Mutating a nanobody against ORF133

The target, ORF133, possibly a single domain of it: MKKHEVKDKRRLVKKNGTKVTVINKNDKRITSPSRICCICGEQLSKINYSNGTVLAKEDHIHIQYGSLVYLDMCKNVSNCYKNLKERGELDE

The starting nanobody, numbered sequentially along its chain: EVQLVESGGGLVQAGGSLRLSCAASGFTSRIYTTTWYRQAPGKEREWVAAIYSNGSIYYADSVKGRFTISRDNSKNTVYLQMNSLKPEDTAVYYCNVNARTDDGLYVQYWGQGTQVTVSS

Structure prediction before any mutation:
């Protein structure tokens, strides 16, 4: 995937969402351990092993994408580039 | 077409056991995370157990030692074995899957849910 395609997909996902919520790193209000970036597959939530609580691993955007569909996405496109490069999925 | 079908719910006496299944069909690419959630009447949906693609498994404190999540990749199915059931476990149980679409996006899919009722 090329960098401009990453930017275009991120823009399309944000535009097609019905509600967008910004989540900052370490936010403990999230209760879902299953959040991953819809673009790059990065884990955006984690479980604290010592007490079993869930927190935001990275800054991200939580997007309602229909009545029963939700997507998550890295807040910064640079994090998507980093993760795609590590997987050999970024062309440039 | 992607679908998740939960099954195995029902009515059971306290102290009993049930095994829930989350069967995934229509996935053309890798599933990254499967999570069981539950929602009791008048309460918020809460996570119960999660299995990640790297094999990591996590449980909510309320179910540790009683529930076991497992995966059968040959059947594309994730199980939740629920032992020593309590009335407090009564809820609709939902399966949530993160998987990649043909378009290369990672999307969360929800099942319709299966009712578990534990009588005293």
């Amino acid at each position: 995937m090329k960098k401009h395609e990453v930017k275009d997909k991120r823009r399309l996902v944000k535009k097609n969402g019905t509600k967008v919520t910004v989540i900052n790193k370490n936010d403990k209000r999230i209760t879902s351990p299953s959040r991953i970036c819809c673009i790059c597959g990065e884990q955006l939530s984690k479980i604290n092993y010592s007490n079993g609580t869930v927190l935001a691993k990275e800054d991200h955007i939580h997007i309602q994408y229909g009545s029963l569909v939700y997507l998550d996405m890295c807040k910064n496109v640079s994090n998507c580039y980093k993760n795609l490069k590590e997987r050999g999925e970024l062309d440039e | 077409e992607v679908q998740l079908v939960e099954s195995g719910g029902g009515l059971v006496q306290a102290g009993g056991s049930l095994r829930l299944s989350c069967a995934a069909s229509g996935f053309t690419s890798r599933i990254y995370t499967t999570t069981w959630y539950r929602q009791a009447p008048g309460k918020e949906r809460e996570w119960v157990a999660a299995i990640y693609s790297n094999g990591s498994i996590y449980y909510a404190d309320s179910v540790k030692g009683r529930f076991t999540i497992s995966r059968d990749n040959s059947k594309n199915t994730v199980y939740l074995q629920m032992n020593s059931l309590k009335p407090e476990d009564t809820a609709v149980y939902y399966c949530n899957v993160n998987a990649r679409t043909d378009d290369g996006l990672y999307v969360q899919y929800w099942g319709q849910g299966t009712q578990v009722t534990v009588s005293s």

All structures and outcomes here are computed predictions, untested by experiment.

The first variant is Y32I/N98T. The binder's Tyr32, in CDR1, grazes the target's Ile36, while Asn98, in CDR3, packs against Ile36 and hydrogen-bonds to the Ser34 backbone. Would these mutations make the predicted hold firmer?

Result: No, less firm. No reliable pose emerges, and either mutation could be responsible. The starting design remains the parent sequence.

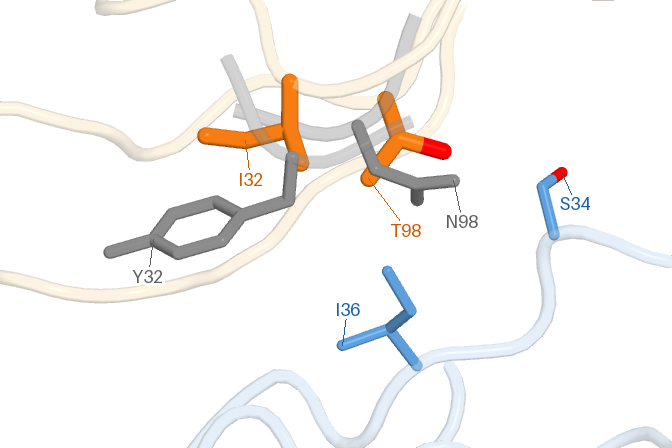
N98T and Y32I beside target Ser34 and Ile36, with old side chains gray, new ones orange and target residues blue. In every panel, a dashed line is a polar contact in that particular model; the text goes by what most predictions agree on, which may be fewer bonds.

In T33S/Q108E, the binder's Thr33 (CDR1) starts out brushing target Ser34, and Gln108 (CDR3) hydrogen-bonds to target Asp72. Can this variant out-bind the parent sequence in the prediction?

Result: Yes, it can. Ser33 still only brushes Ser34. Glu108 sits near the like-charged Asp72, but packs against target Tyr70 and pairs with its backbone. Binder Tyr109 and Trp110 also engage target Val69 and Leu68. This zipping together of chains may outweigh a few contacts lost elsewhere. Both mutations are carried forward.

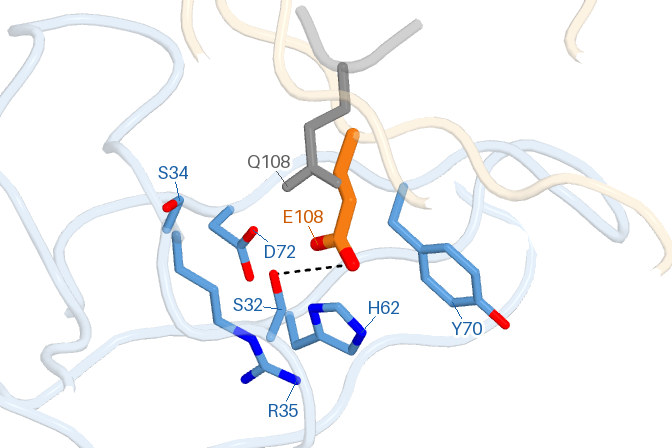
Q108E near target Ser34, Tyr70 and Asp72.

Y58N/L105G changes the binder's Tyr58 (CDR2), which rests on target Tyr49, and Leu105 (CDR3), which lightly touches target Cys38, Ile39 and Leu71. Is the pair predicted to help, hurt or be neutral?

Result: It hurts badly, leaving no trustworthy pose. Both mutations remove nonpolar surface, and glycine may also loosen the loop.

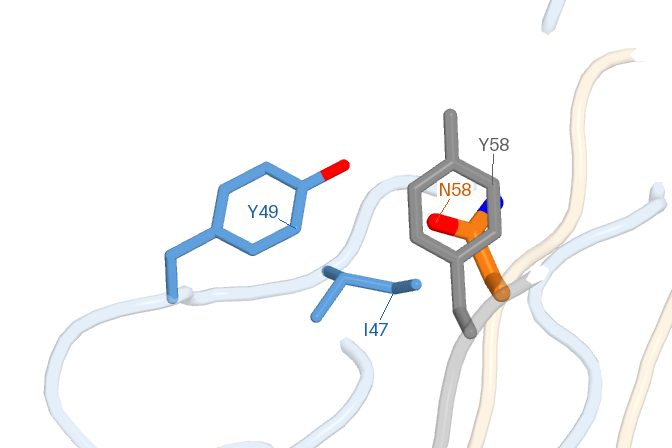
Y58N beside target Ile47 and Tyr49.

Y58K/G104W again removes the binder's ring from target Tyr49, and replaces Gly104, a CDR3 residue just reaching target Cys38. Could it tighten the modelled hold?

Result: No, the hold is far looser and the placement uncertain. Lysine may be a poor substitute for a ring, or tryptophan may crowd the loop.

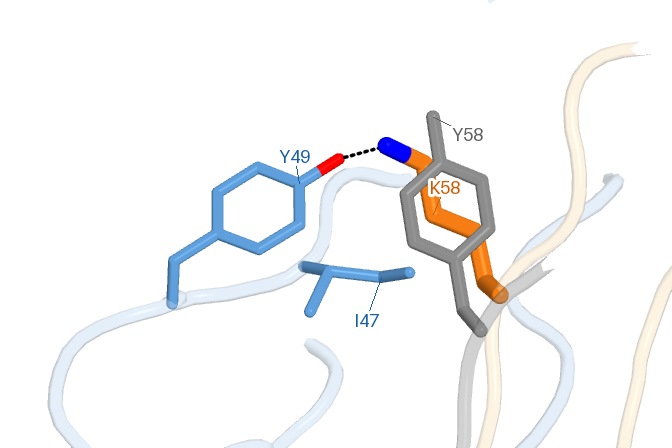
Y58K beside target Ile47 and Tyr49.

N98V stands alone. The binder's Asn98 currently packs against target Ser34 and hydrogen-bonds to its backbone. With valine here, would the binder be expected to hold more firmly?

Result: Yes, more firmly. Val98 gives up the hydrogen bond but packs against both Ser34 and Ile36. Binder Tyr32 also settles onto Ile36, and binder Thr35 bonds to Ser34. A compact nonpolar group probably suits Ile36 better than an amide does. N98V joins the parent sequence.

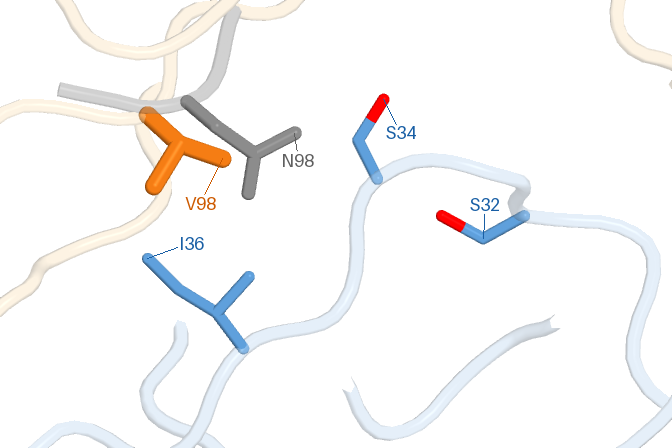
N98V near target Ser32, Ser34 and Ile36.

Y58F/L105W alters the binder's Tyr58, lying against target Tyr49, and Leu105, now against Val13 in a target helix. Is this variant predicted to out-bind the parent sequence?

Result: Yes, by a wide margin. Phe58 covers target Ile47 as well as Tyr49, and Trp105 spans target Lys9, Val13, Cys38 and Ile39. Binder Gly104 gains a backbone hydrogen bond to Lys9. The broad indole ring plausibly bridges the helix and the cysteine-rich loop. Both mutations are kept.

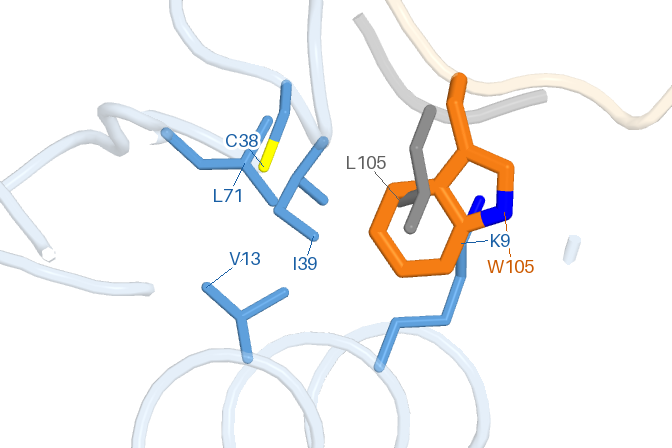
L105W among target Lys9, Val13, Cys38, Ile39 and Leu71.

Now take Y32E/Y106L. The binder's Tyr32 skims target Arg87. Tyr106, in CDR3, lies across target Ile36 and Cys38 through Gly41, pairs backbones with Cys38 and hydrogen-bonds to Glu89. Rate the predicted effect: helps, hurts or neutral?

Result: Hurts, greatly. The binder docks differently, with Glu32 bonded to target Ser34 and Leu106 against target Ser32 and Tyr70. Losing the ring looks costly, but this pair cannot show which mutation moves the binder.

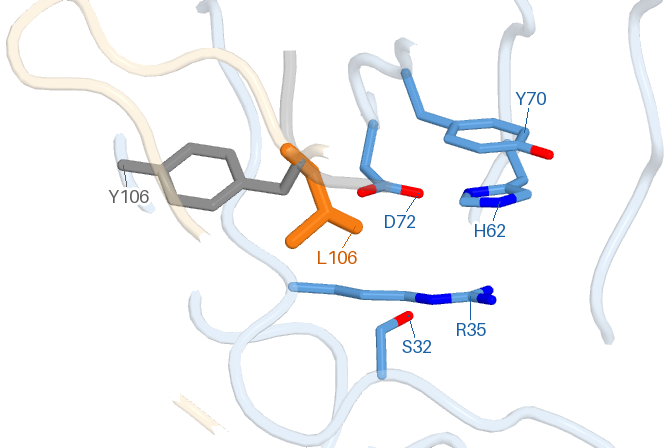
Y106L near target Ser32, Tyr70 and Asp72, with the parent binder overlaid on the variant's pose.

Y32E by itself puts an acid where the binder's Tyr32 skims the positively charged target Arg87. Could that give a tighter predicted hold?

Result: No, a much looser one. The pose changes again, and Glu32 merely grazes target Ser34, forming no salt bridge. This mutation is damaging without Y106L, though the tyrosine's sparse contacts do not explain why.

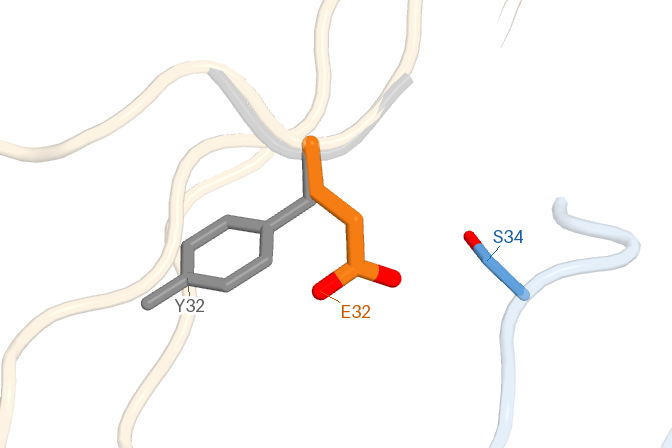
Y32E near target Ser34, with the parent binder overlaid on the variant's pose.

Y32R/F58A brings a positive charge to that same binder position by target Arg87, and trims Phe58, which covers target Ile47 and Tyr49. Would the modelled binder hold on more firmly?

Result: No, less firmly. Arg32 lies close to Arg87, and Ala58 keeps Ile47 but loses Tyr49. Charge repulsion and reduced packing may both contribute.

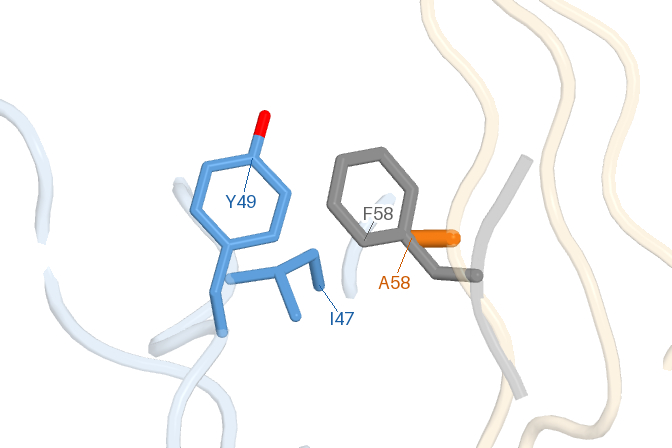
F58A beside target Ile47 and Tyr49.

G104L adds a side chain to the binder's Gly104, whose backbone hydrogen-bonds to target Lys9. Can it beat the parent sequence in predicted binding?

Result: No, it falls short. Leu104 keeps that bond and reaches target Met1, but binder Val98 and Glu108 lose their packing on target Ser34 and Tyr70. Perhaps CDR3 seats itself best with glycine's small size and flexibility here.

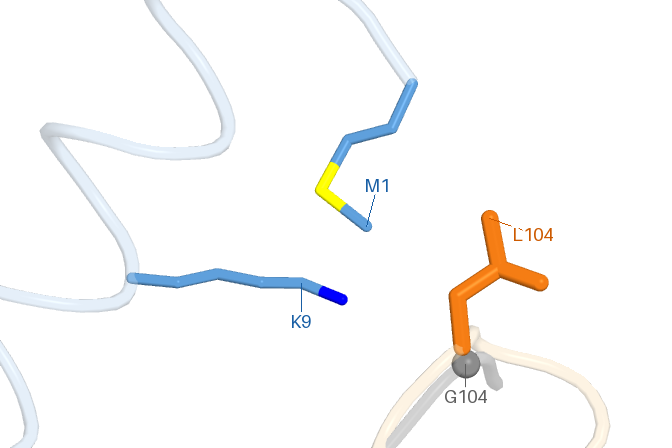
G104L near target Met1 and Lys9.

W105L returns leucine to the binder position where tryptophan spans target Lys9, Val13, Cys38 and Ile39. Should we expect it to help, hurt or be neutral?

Result: It hurts greatly. Leu105 packs only against Cys38, and binder Gly104 and Tyr106 lose their contacts with Lys9 and Ile39. Since Phe58 is still present, tryptophan probably supplied much of the gain from Y58F/L105W.

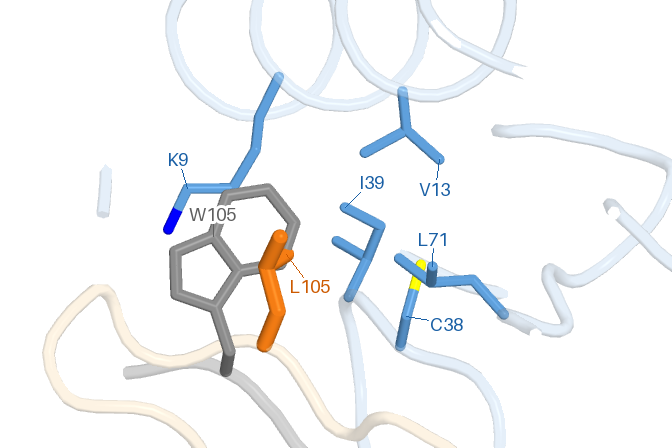
W105L among target Lys9, Val13, Cys38, Ile39 and Leu71.

Y32L/V98L replaces the binder's Tyr32, at the edge of target Arg87, and Val98, nestled against target Ser34 and Ile36. Could two leucines tighten the computed hold?

Result: No, it is far looser, with no dependable pose. Leucine may be too long for position 98, but losing Tyr32 could equally be the cause.

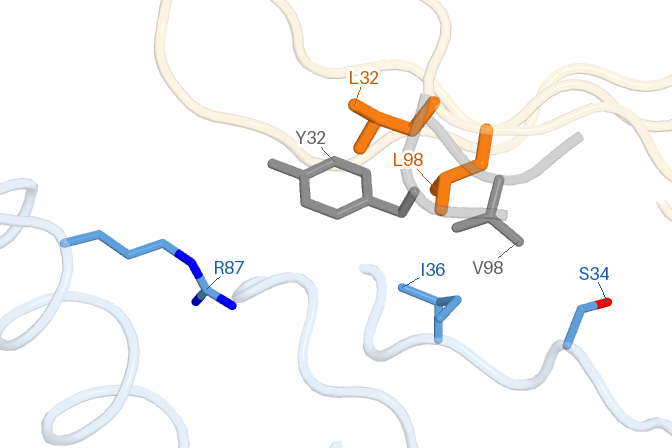
V98L and Y32L near target Ser34, Ile36 and Arg87.

T35G/R100N changes the binder's Thr35, in light contact with target Pro33 and Ser34, and Arg100 (CDR3), which forms a salt bridge with target Glu89. Would the predicted grip be firmer?

Result: No, much less firm, and the binder cannot be placed reliably. Asparagine has no charge to offer Glu89, which may matter, though glycine could also unsettle the fold.

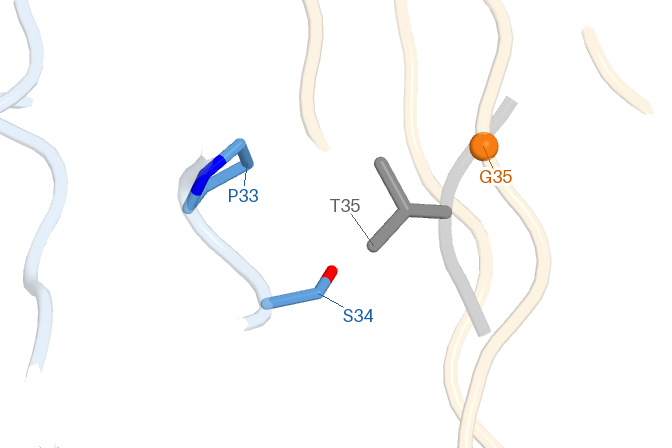
T35G beside target Pro33 and Ser34.

In D103T/E108D, the binder's Asp103 (CDR3) begins just within reach of target Lys9. Glu108 packs against and hydrogen-bonds to target Ser34 and Tyr70, with Asp72 nearby. Can this variant out-bind the parent sequence, as modelled?

Result: No, it falls far short. Thr103 still grazes Lys9, while Asp108 makes no lasting target contact. Aspartate, one carbon shorter, may fail to reach its partners, although removing the charge near Lys9 could contribute.

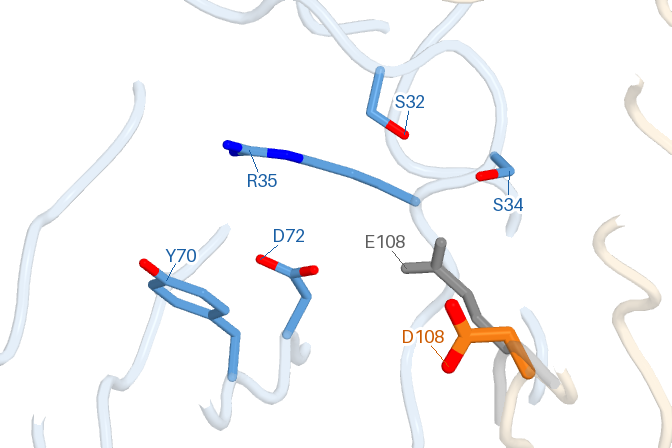
E108D near target Ser34, Tyr70 and Asp72.

Y52Q/Y106L removes two binder rings. Tyr52, in CDR2, hydrogen-bonds to the backbone of target Pro33, and Tyr106 covers the target loop around Cys38. What is the predicted effect: helpful, harmful or neutral?

Result: Very harmful. No convincing pose is found. Both tyrosines probably help position the binder, but their separate roles are unresolved here.

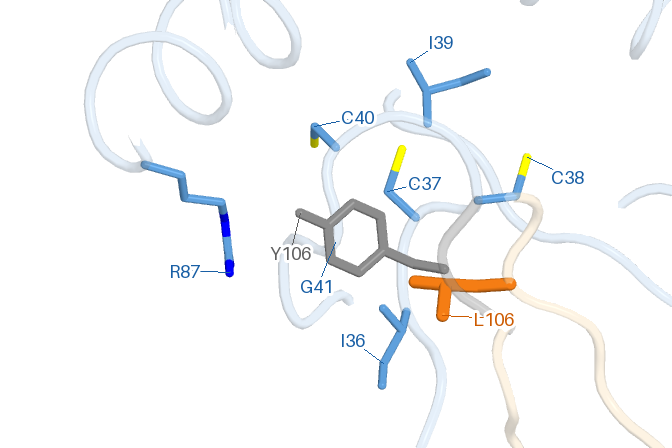
Y106L by the target loop from Ile36 to Gly41, and Arg87.

R100M swaps the binder's Arg100, salt-bridged to target Glu89, for a long but uncharged side chain. Could it give a tighter hold in the model?

Result: No, a far looser one, without a credible pose. With no second mutation involved, this suggests that arginine's charged tip matters and length alone is not enough.

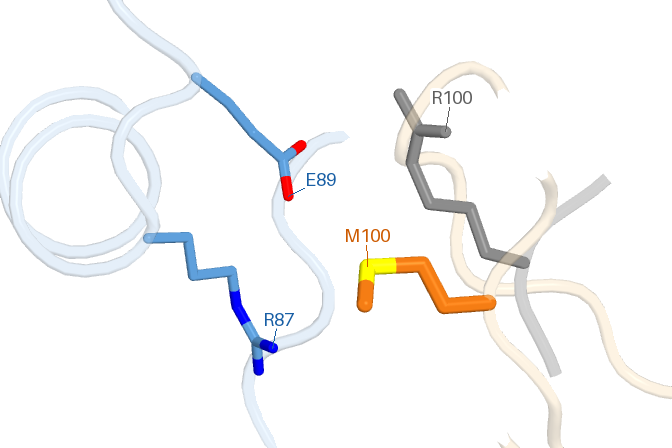
R100M near target Arg87 and Glu89, with the variant overlaid on the parent's pose.

F58Y/W105Q restores a hydroxyl to the binder's Phe58, on target Ile47 and Tyr49, and replaces Trp105, which stretches from target Lys9 and Val13 to Cys38 and Ile39. Would the binder be predicted to hold more firmly?

Result: No, far less firmly, and the pose shifts. Tyr58 keeps its packing and adds a hydrogen bond to Tyr49, but Gln105 only brushes Lys9 and Cys38. Given the outcome of W105L, losing the indole is the likelier cause.

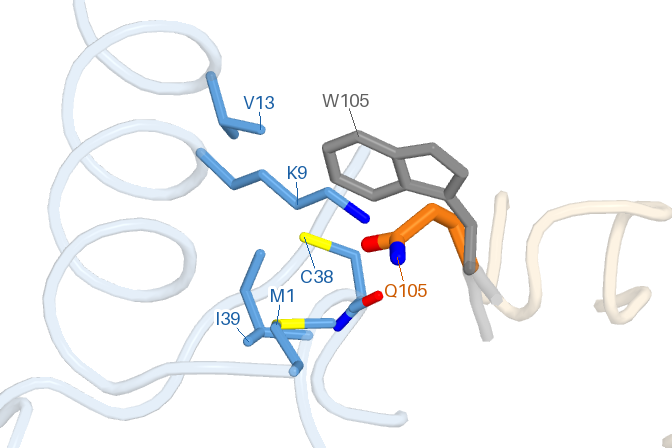
W105Q near target Lys9, Val13, Cys38 and Ile39.

Y106Q changes only the binder's Tyr106, which covers target Ile36 and Cys38 through Gly41 and hydrogen-bonds to Cys38 and Glu89. Can glutamine out-bind the parent sequence in the prediction?

Result: No, it falls far short, and no pose is well supported. Glutamine can form hydrogen bonds, but presumably cannot replace the ring's reach and flat packing surface.

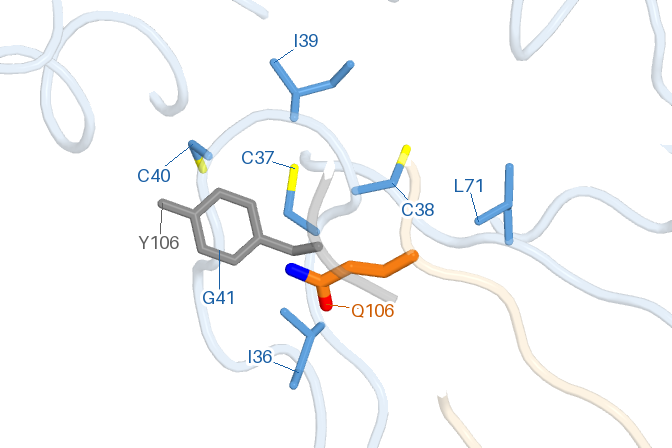
Y106Q by the target loop from Ile36 to Gly41, and Leu71.

The best design carries T33S/Y58F/N98V/L105W/Q108E. It has a confidently modelled interface and is predicted to bind far better than the starting nanobody.

Its sequence: EVQLVESGGGLVQAGGSLRLSCAASGFTSRIYSTTWYRQAPGKEREWVAAIYSNGSIFYADSVKGRFTISRDNSKNTVYLQMNSLKPEDTAVYYCNVVARTDDGWYVEYWGQGTQVTVSS

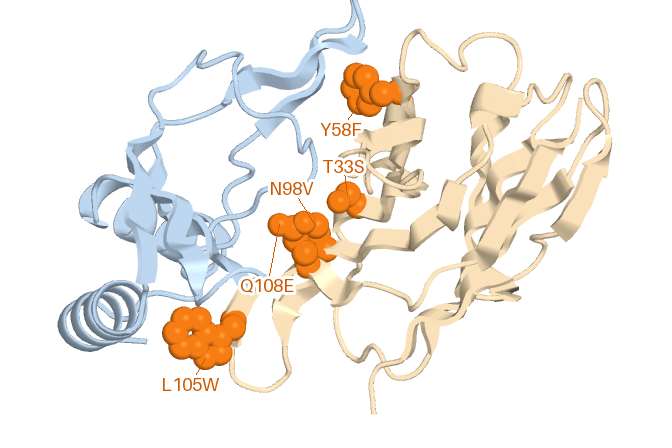
The final complex, with the target pale blue, the binder pale orange and side chains that differ from the start as orange spheres.

Against this target, the predictions favor two large aromatic residues in the binder's CDR3: Trp105 bridging the target's Lys9 and Val13 to Cys38 and Ile39, and Tyr106 lying along the same cysteine-rich loop. They also favor a compact, nonpolar Val98 against target Ile36, a positive Arg100 opposite target Glu89, and glycine at 104. On less direct evidence, they favor glutamate's reach at 108, toward target Ser34 and Tyr70, and a ring at 58 over target Ile47 and Tyr49.

The binder's framework residues Tyr37 and Trp47, never mutated, and Tyr52 complete the modelled interface around target Pro33. The predictions argue against smaller side chains at binder positions 105 and 106, losing the charge at 100, or adding bulk at 104. They also favor leaving Tyr32 alone: it makes little contact, yet every variant that replaces it fares worse.